User: The target is large ribosomal subunit protein uL10 from Candidatus Woykebacteria.

Target sequence: MAKVTKEKKVQIVKSLQDKFSKSVGLVLTDYHGLSVSQMQELKKELRPFNSEFTIAKNTLISRAATKAGTSIPGKTLAGPTAILFSYKEPIEAIKKLADFIKNWDLPKIKIGILEGTILPAERVLELSKIPGRTQLYANLASSLNSPIFGLVNTLNGNLRNLVYVLNAIKEANPPTGGAKGGAN

Starting minibinder: SDEEKIIEAIKLIKIIEKLIKKVKKKNSEDSFFIYIYLKRLKEVAIELLEELEKKEKEKKHHH

Computed backbone of the complex, before any changes:
């Protein structure tokens, strides 16, 4: 049977609606050009981060998102769509997606949605540059006696300088975790 | 000492919380990126504090 029955469409919409409702972050992509093996590899890489990659028809995505209260711009749902749903660790999922895109140049990011904010593709890729959980834990553990966090507190009101300080925390953490000497 | 690390982790979490509040009041191109980064940093700092407190409690049980 080449066509999906009405009952099957209702179940697909309900399944998607549940995923939209549970997700804490999601990324809509154009999957055109992905092979079956590439799709399987991406799904495998996302599984440890409570995330999945789902292909669905745009009309069903639109219905499910509306029912779940997720706002998706209508022009986003043009062409083949696959959705990365992340239920717990959206930044790790985004980093894995970005690494995958770096290796294969696919899929193409349409938008991301995180904390109720719609993000264009370039903003999603910026979030992928935030250090992973393991790296942040190591950096914080090695920096607890460091004056660098005193500097972070004093950078009140200038968001550009705050980004530079947060990146400096990352750069000041050498392979041995020697951030005790403070930032250079 | 482990006790000093717990105190500094608590200070760090409080600093991050203040920064999150300030970033939420700002409406600039970078504010969302910094907000997400700080929320993530707070989550990891809390995990670190919990592990430090667990270690300190275990040391007291061996006395």
């Amino acid at each position: 049977m080449a066509k999906v029955t009405k009952e099957k469409k209702v179940q697909i919409v309900k399944s998607l609606q549940d995923k939209f409702s549970k997700s804490v972050g999601l990324v809509l992509t154009d999957y055109h050009g992905l092979s079956v093996s590439q799709m399987q590899e991406l799904k495998k890489e996302l599984r440890p981060f409570n995330s999945e990659f789902t292909i669905a028809k745009n009309t069903l995505i639109s219905r499910a998102a509306t029912k779940a209260g997720t706002s998706i711009p209508g022009k986003t749902l043009a062409g083949p769509t696959a959705i990365l749903f992340s239920y717990k660790e959206p930044i790790e999922a985004i980093k894995k997606l970005a690494d995958f895109i770096k290796n294969w140049d696919l899929p193409k990011i349409k938008i991301g949605i995180l904390e109720g904010t719609i993000l264009p593709a370039e903003r999603v890729l910026e979030l992928s540059k935030i250090p992973g959980r393991t790296q942040l834990y190591a950096n914080l553990a090695s920096s607890l006696n460091s004056p660098i966090f005193g500097l972070v507190n004093t950078l009140n009101g200038n968001l550009r300088n705050l980004v530079y300080v947060l990146n400096a925390i990352k750069e000041a953490n050498p392979p041995t975790g020697g951030a005790k000497g403070g930032a250079n | 000492s482990d006790e000093e690390k717990i105190i500094e982790a608590i200070k760090l979490i409080k600093i991050i919380e203040k920064l999150i509040k300030k970033v939420k009041k700002k409406n600039s191109e970078d504010s969302f990126f910094i907000y997400i980064y700080l929320k993530r940093l707070k989550e990891v700092a809390i995990e670190l504090l919990e592990e430090l407190e667990k270690k300190e409690k275990e040391k007291k049980h061996h006395h």

All structures and binding outcomes here are computational predictions, not measurements.

The first candidate changes the binder's V to L at position 23, where valine touches target L159. What happens?

Model: Predicted affinity is essentially unchanged, so the starting design stays. Leucine finds no lasting contact, which suggests this spot contributes little.

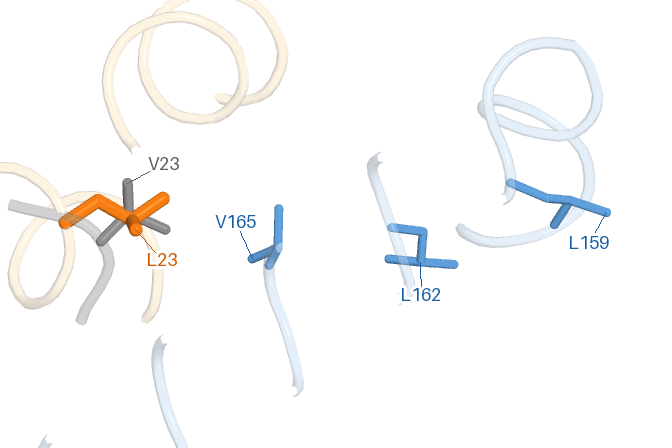
V23L near target L159, L162 and V165, with the old side chain gray, the new one orange and target residues blue. Dashes in these pictures mark polar contacts in a single prediction; the description keeps to bonds found in a majority of the models.

User: Next come E to K at position 8 and R to Y at 40. E8 touches target L144, while R40 meets I91, L136 and the P131 backbone and forms a salt bridge with E92.

Model: This ranks better and becomes the best design so far. K8 adds a hydrogen bond to the target's L144 backbone. Y40 lies against I91, I130, R133 and L136, hydrogen-bonding to E92 and the R133 backbone. A ring may suit this partly greasy pocket, though either mutation could be responsible.

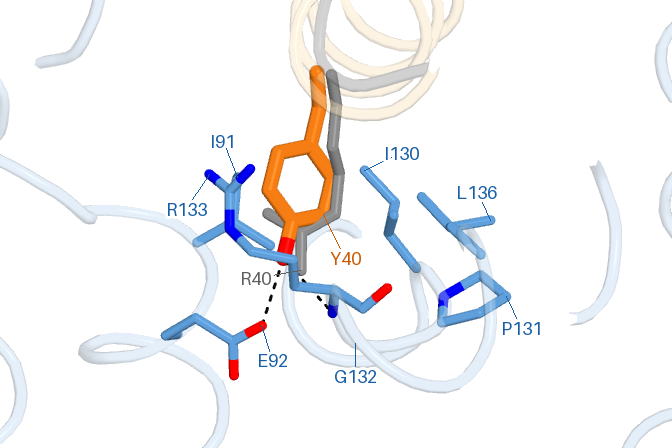
R40Y among target I91, E92, I130, R133 and L136.

User: What about K to E at 5, Y to R at 37, L to K at 38 and L to I at 41? K5 touches target L144, Y37 meets I130 and P131, and L41 meets L136 and L140; L38 has no regular partner.

Model: The modelled interface deteriorates sharply, with no reliable binding arrangement, and the candidate is dropped. Charges near a hydrophobic surface may be costly, but no single mutation can be blamed.

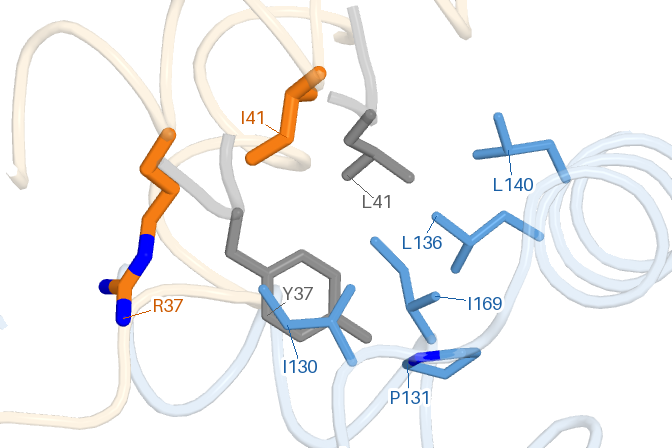
Y37R and L41I overlaid on the earlier pose, near target I130, P131, L136 and L140.

User: And L to E at 19, where leucine only grazes target V165?

Model: This is expected to enhance affinity and is kept. E19 has no steady partner, but the binder shifts: its K5 hydrogen-bonds to target N145, K8 to the S146 backbone, and A9 reaches L144. The benefit seems indirect.

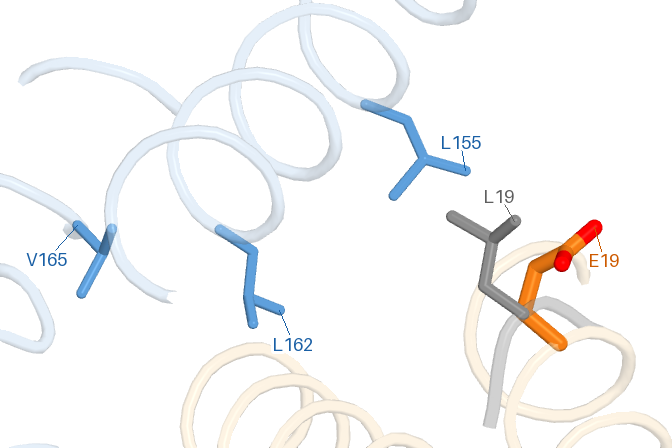
L19E near target L155, L162 and V165.

User: How about E to S at 43? The glutamate hardly reaches target R133.

Model: It ranks about level and is not adopted. Serine hydrogen-bonds to target E89 and R133, but binder I15 and F33 lose hydrophobic contacts, perhaps offsetting that.

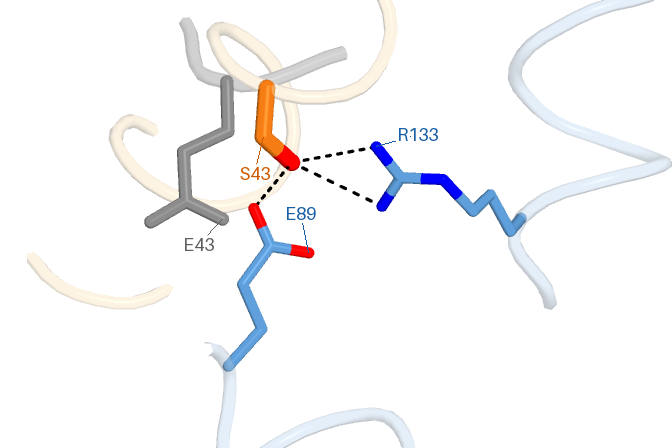
E43S beside target E89 and R133.

User: Now K to G at 5, L to D at 12, F to Y at 32 and E to V at 51. On the target, K5 contacts L144 and N145, L12 touches L140, F32 covers L114, T117 and L119, and E51 hydrogen-bonds to Y137.

Model: Predicted affinity is far lower, without a dependable pose, so none is kept. Aspartate facing a leucine and helix-loosening glycine are plausible but unseparated causes.

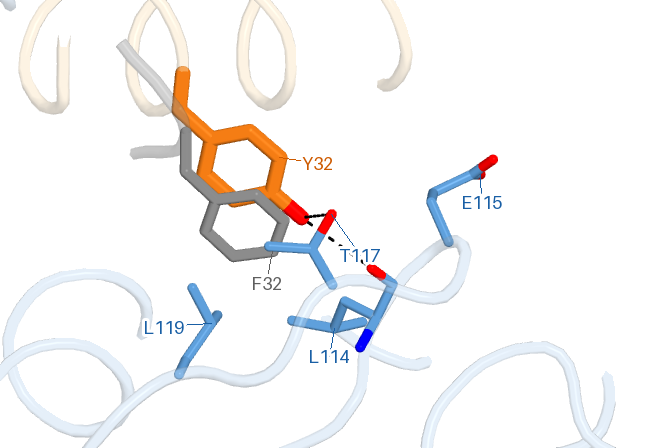
F32Y near target L114, E115, T117 and L119.

User: Consider L to F at 12, L to P at 38, Y to W at 40 and E to L at 43. L12 touches target L140, L38 meets L159, Y40 fills the pocket by I91, and E43 skims R133.

Model: The candidate ranks far worse, lacks a credible docked position and is discarded. Proline may break the second helix, and the bigger rings may crowd the interface.

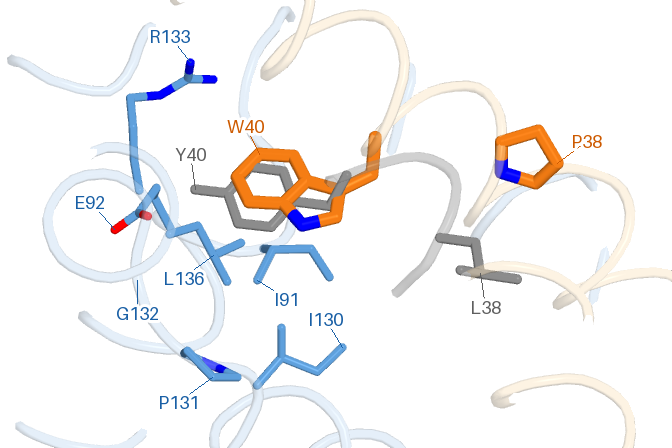
Y40W and L38P overlaid on the earlier pose, with target I91, E92, I130 and L136.

User: What of K to I at 11 and E to M at 29? K11 brushes target I148, and E29 forms a salt bridge with R123.

Model: Predicted affinity holds steady, and the best design so far stands. I11 rests on target I148 and M29 on L119 and R123. Losing the salt bridge and some contacts of binder F33 and I36 may cancel those gains.

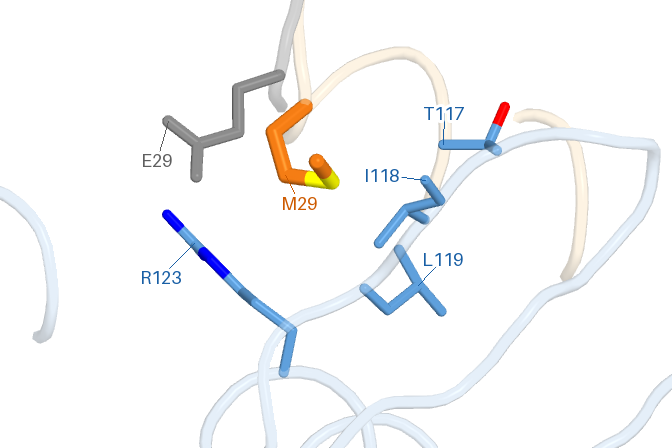
E29M near target L119 and R123.

User: Next are F to V at 33 and Y to F at 40. F33 touches target E126, L127, I130, L162 and L166; Y40 hydrogen-bonds to E92 and the R133 backbone.

Model: The modelled interface improves, and both carry forward. V33 sits against target R123 and L127. F40 stays in the pocket without hydrogen bonds and also touches G132. Fit may matter more than those bonds, though the mutations' effects are entangled.

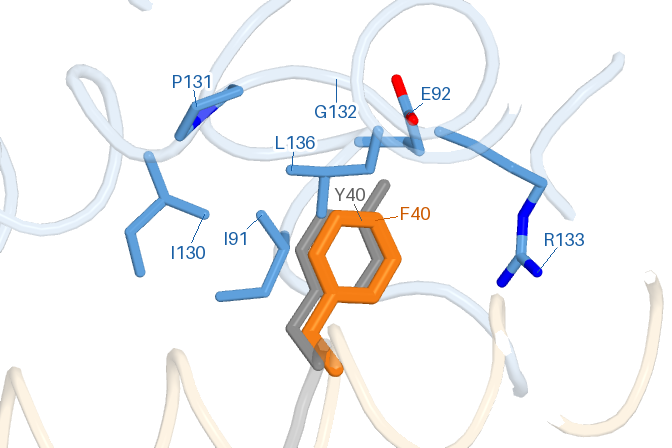
Y40F among target I91, E92, G132, R133 and L136.

User: Then L to I at 12, F to Y at 40, I to L at 46 and K to A at 55? L12 touches target L140 and F40 occupies the pocket; the others have no consistent contact.

Model: This ranks worse and is set aside. Y40 regains its hydrogen bonds, but I12 only skims the target, and binder K5 loses its bond to N145. A looser first helix might explain it.

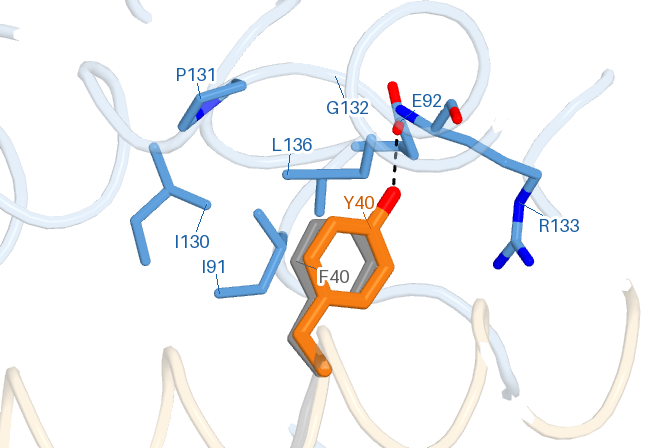
F40Y among target I91, E92, R133 and L136.

User: How do V to A at 33 and Y to E at 35 fare? V33 touches target R123 and L127, and Y35 hydrogen-bonds to E115.

Model: They are expected to reduce affinity greatly and are not kept. Alanine scarcely reaches its neighbours, and E35 sits close to target E115. Both a gap and charge repulsion probably contribute.

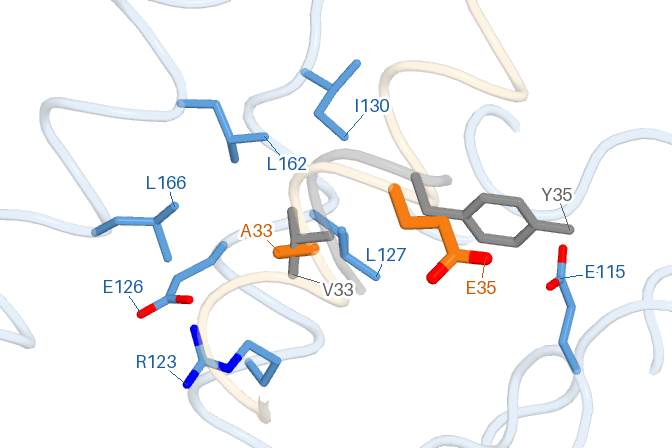
V33A and Y35E near target E115, R123 and L127.

User: And K to S at 8 with V to I at 33? K8 touches target L144 and L151 and bonds to the L144 and S146 backbone; V33 meets R123 and L127.

Model: Predicted affinity is lower, so neither stays. Serine seems too short for those bonds. I33 keeps valine's partners, but binder D30 loses its salt bridge with target K170, so either mutation may hurt.

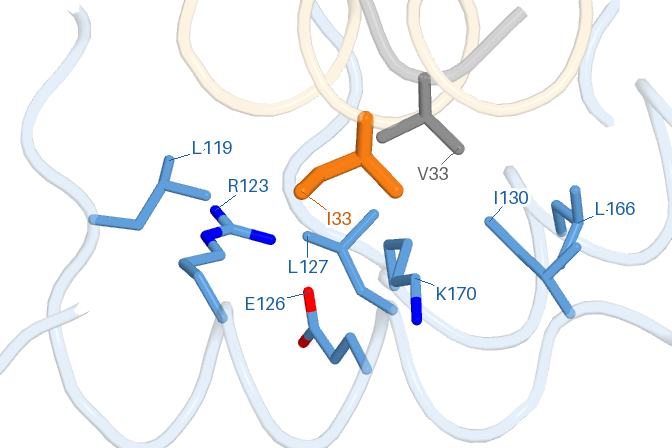
V33I near target R123, L127 and K170.

User: Take K to I at 11, L to I at 12, E to M at 29 and E to S at 43. On the target, K11 touches I148, L12 meets L140, E29 grazes R123, and E43 pairs with R133.

Model: This ranks better, becoming the best design so far. I11 keeps target I148, I12 moves onto L151 and L155, M29 covers L119 and R123, and S43 hydrogen-bonds to R133. Added hydrophobic contact may help. Each appeared earlier in a level or worse candidate, so context seems to matter.

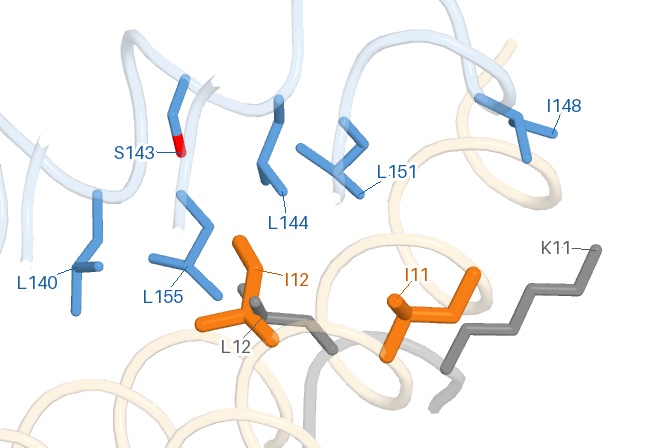
L12I and K11I near target L140, I148, L151 and L155.

User: What about L to H at 41, V to I at 44, E to L at 47 and L to K at 48? L41, V44 and L48 share target L140 and nearby helix residues, while E47 pairs with R133.

Model: The modelled interface deteriorates badly, and the candidate is dropped. H41, I44 and K48 all miss target L140, and L47 cannot form the salt bridge. Polar side chains probably suit this hydrophobic stripe poorly.

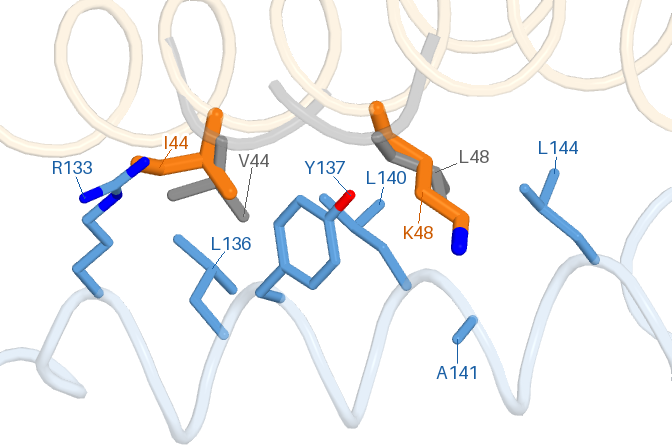
V44I and L48K along target L136, Y137, L140 and L144.

User: Now M to A at 29, D to L at 30, I to L at 36 and K to E at 39. On the target, M29 touches L119 and R123, D30 pairs with R123 and K170, I36 meets I91, L114 and L127, and K39 pairs with E115.

Model: Predicted affinity is lower, and none carries forward. A29 and E39 lose steady contact, L30 touches target L166 instead, and L36 misses I91. The lost salt bridges are a likely contributor.

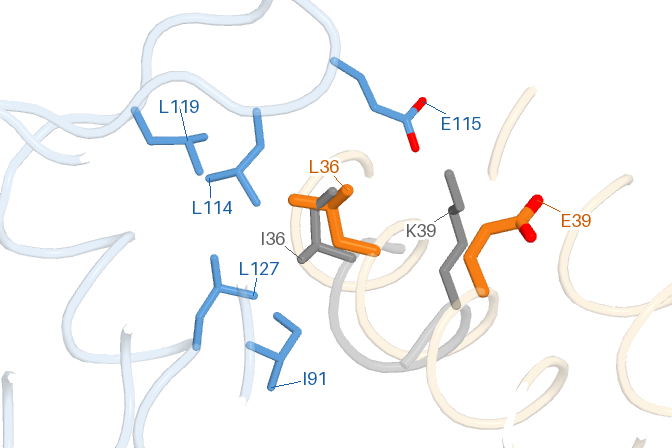
I36L and K39E near target I91, L114, E115 and L127.

User: And Y to F at 37 with E to S at 47? Y37 touches target I130 and L162; E47 pairs with R133 and touches Y137.

Model: The ranking hardly moves, so the best design so far remains. F37 keeps its partners and adds target L136, while S47 hydrogen-bonds to R133. The hydroxyl and the charge both look replaceable here.

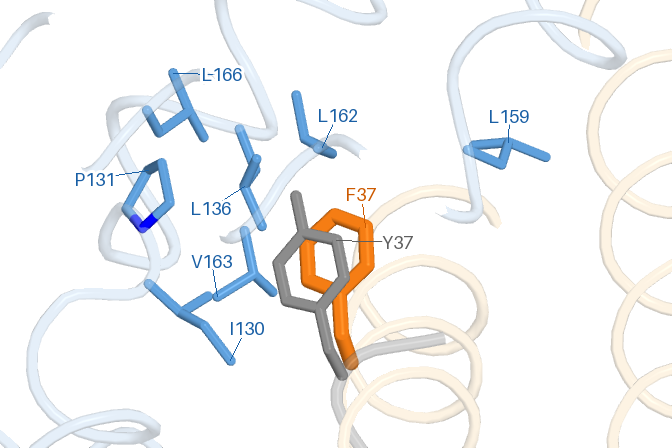
Y37F near target I130, L136 and L162.

User: Which design is best overall?

Model: The candidate that introduces I11, I12, M29 and S43, while inheriting K8, E19, V33 and F40. It ranks far better than the start, with a confidently predicted interface.

Final sequence: SDEEKIIKAIIIIKIIEKEIKKVKKKNSMDSFVIYIYLKFLKSVAIELLEELEKKEKEKKHHH

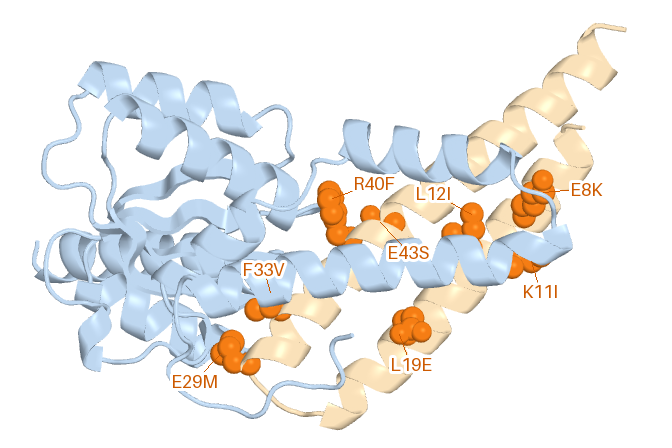
The final complex, target pale blue and binder pale orange, with side chains that differ from the start as orange spheres.

User: What does this target want from a binder?

Model: The predictions favor a hydrophobic face on the binder's second helix: phenylalanine at 40 between target I91, I130 and L136, rings at 32 and 37, valine at 33, isoleucine at 36, and L41, V44 and L48 along target L140. On the first helix, they favor lysine at 8 reaching the target backbone, and isoleucines at 11 and 12 against I148, L151 and L155.

Around the rim, they favor complementary partners: D30 for target R123 and K170, Y35 and K39 for E115, and hydrogen-bond acceptors at 43 and 47 for R133. They disfavor acids near E115, charges on the hydrophobic face, alanine at 33 and helix-breaking residues, though these warnings all come from combined mutations.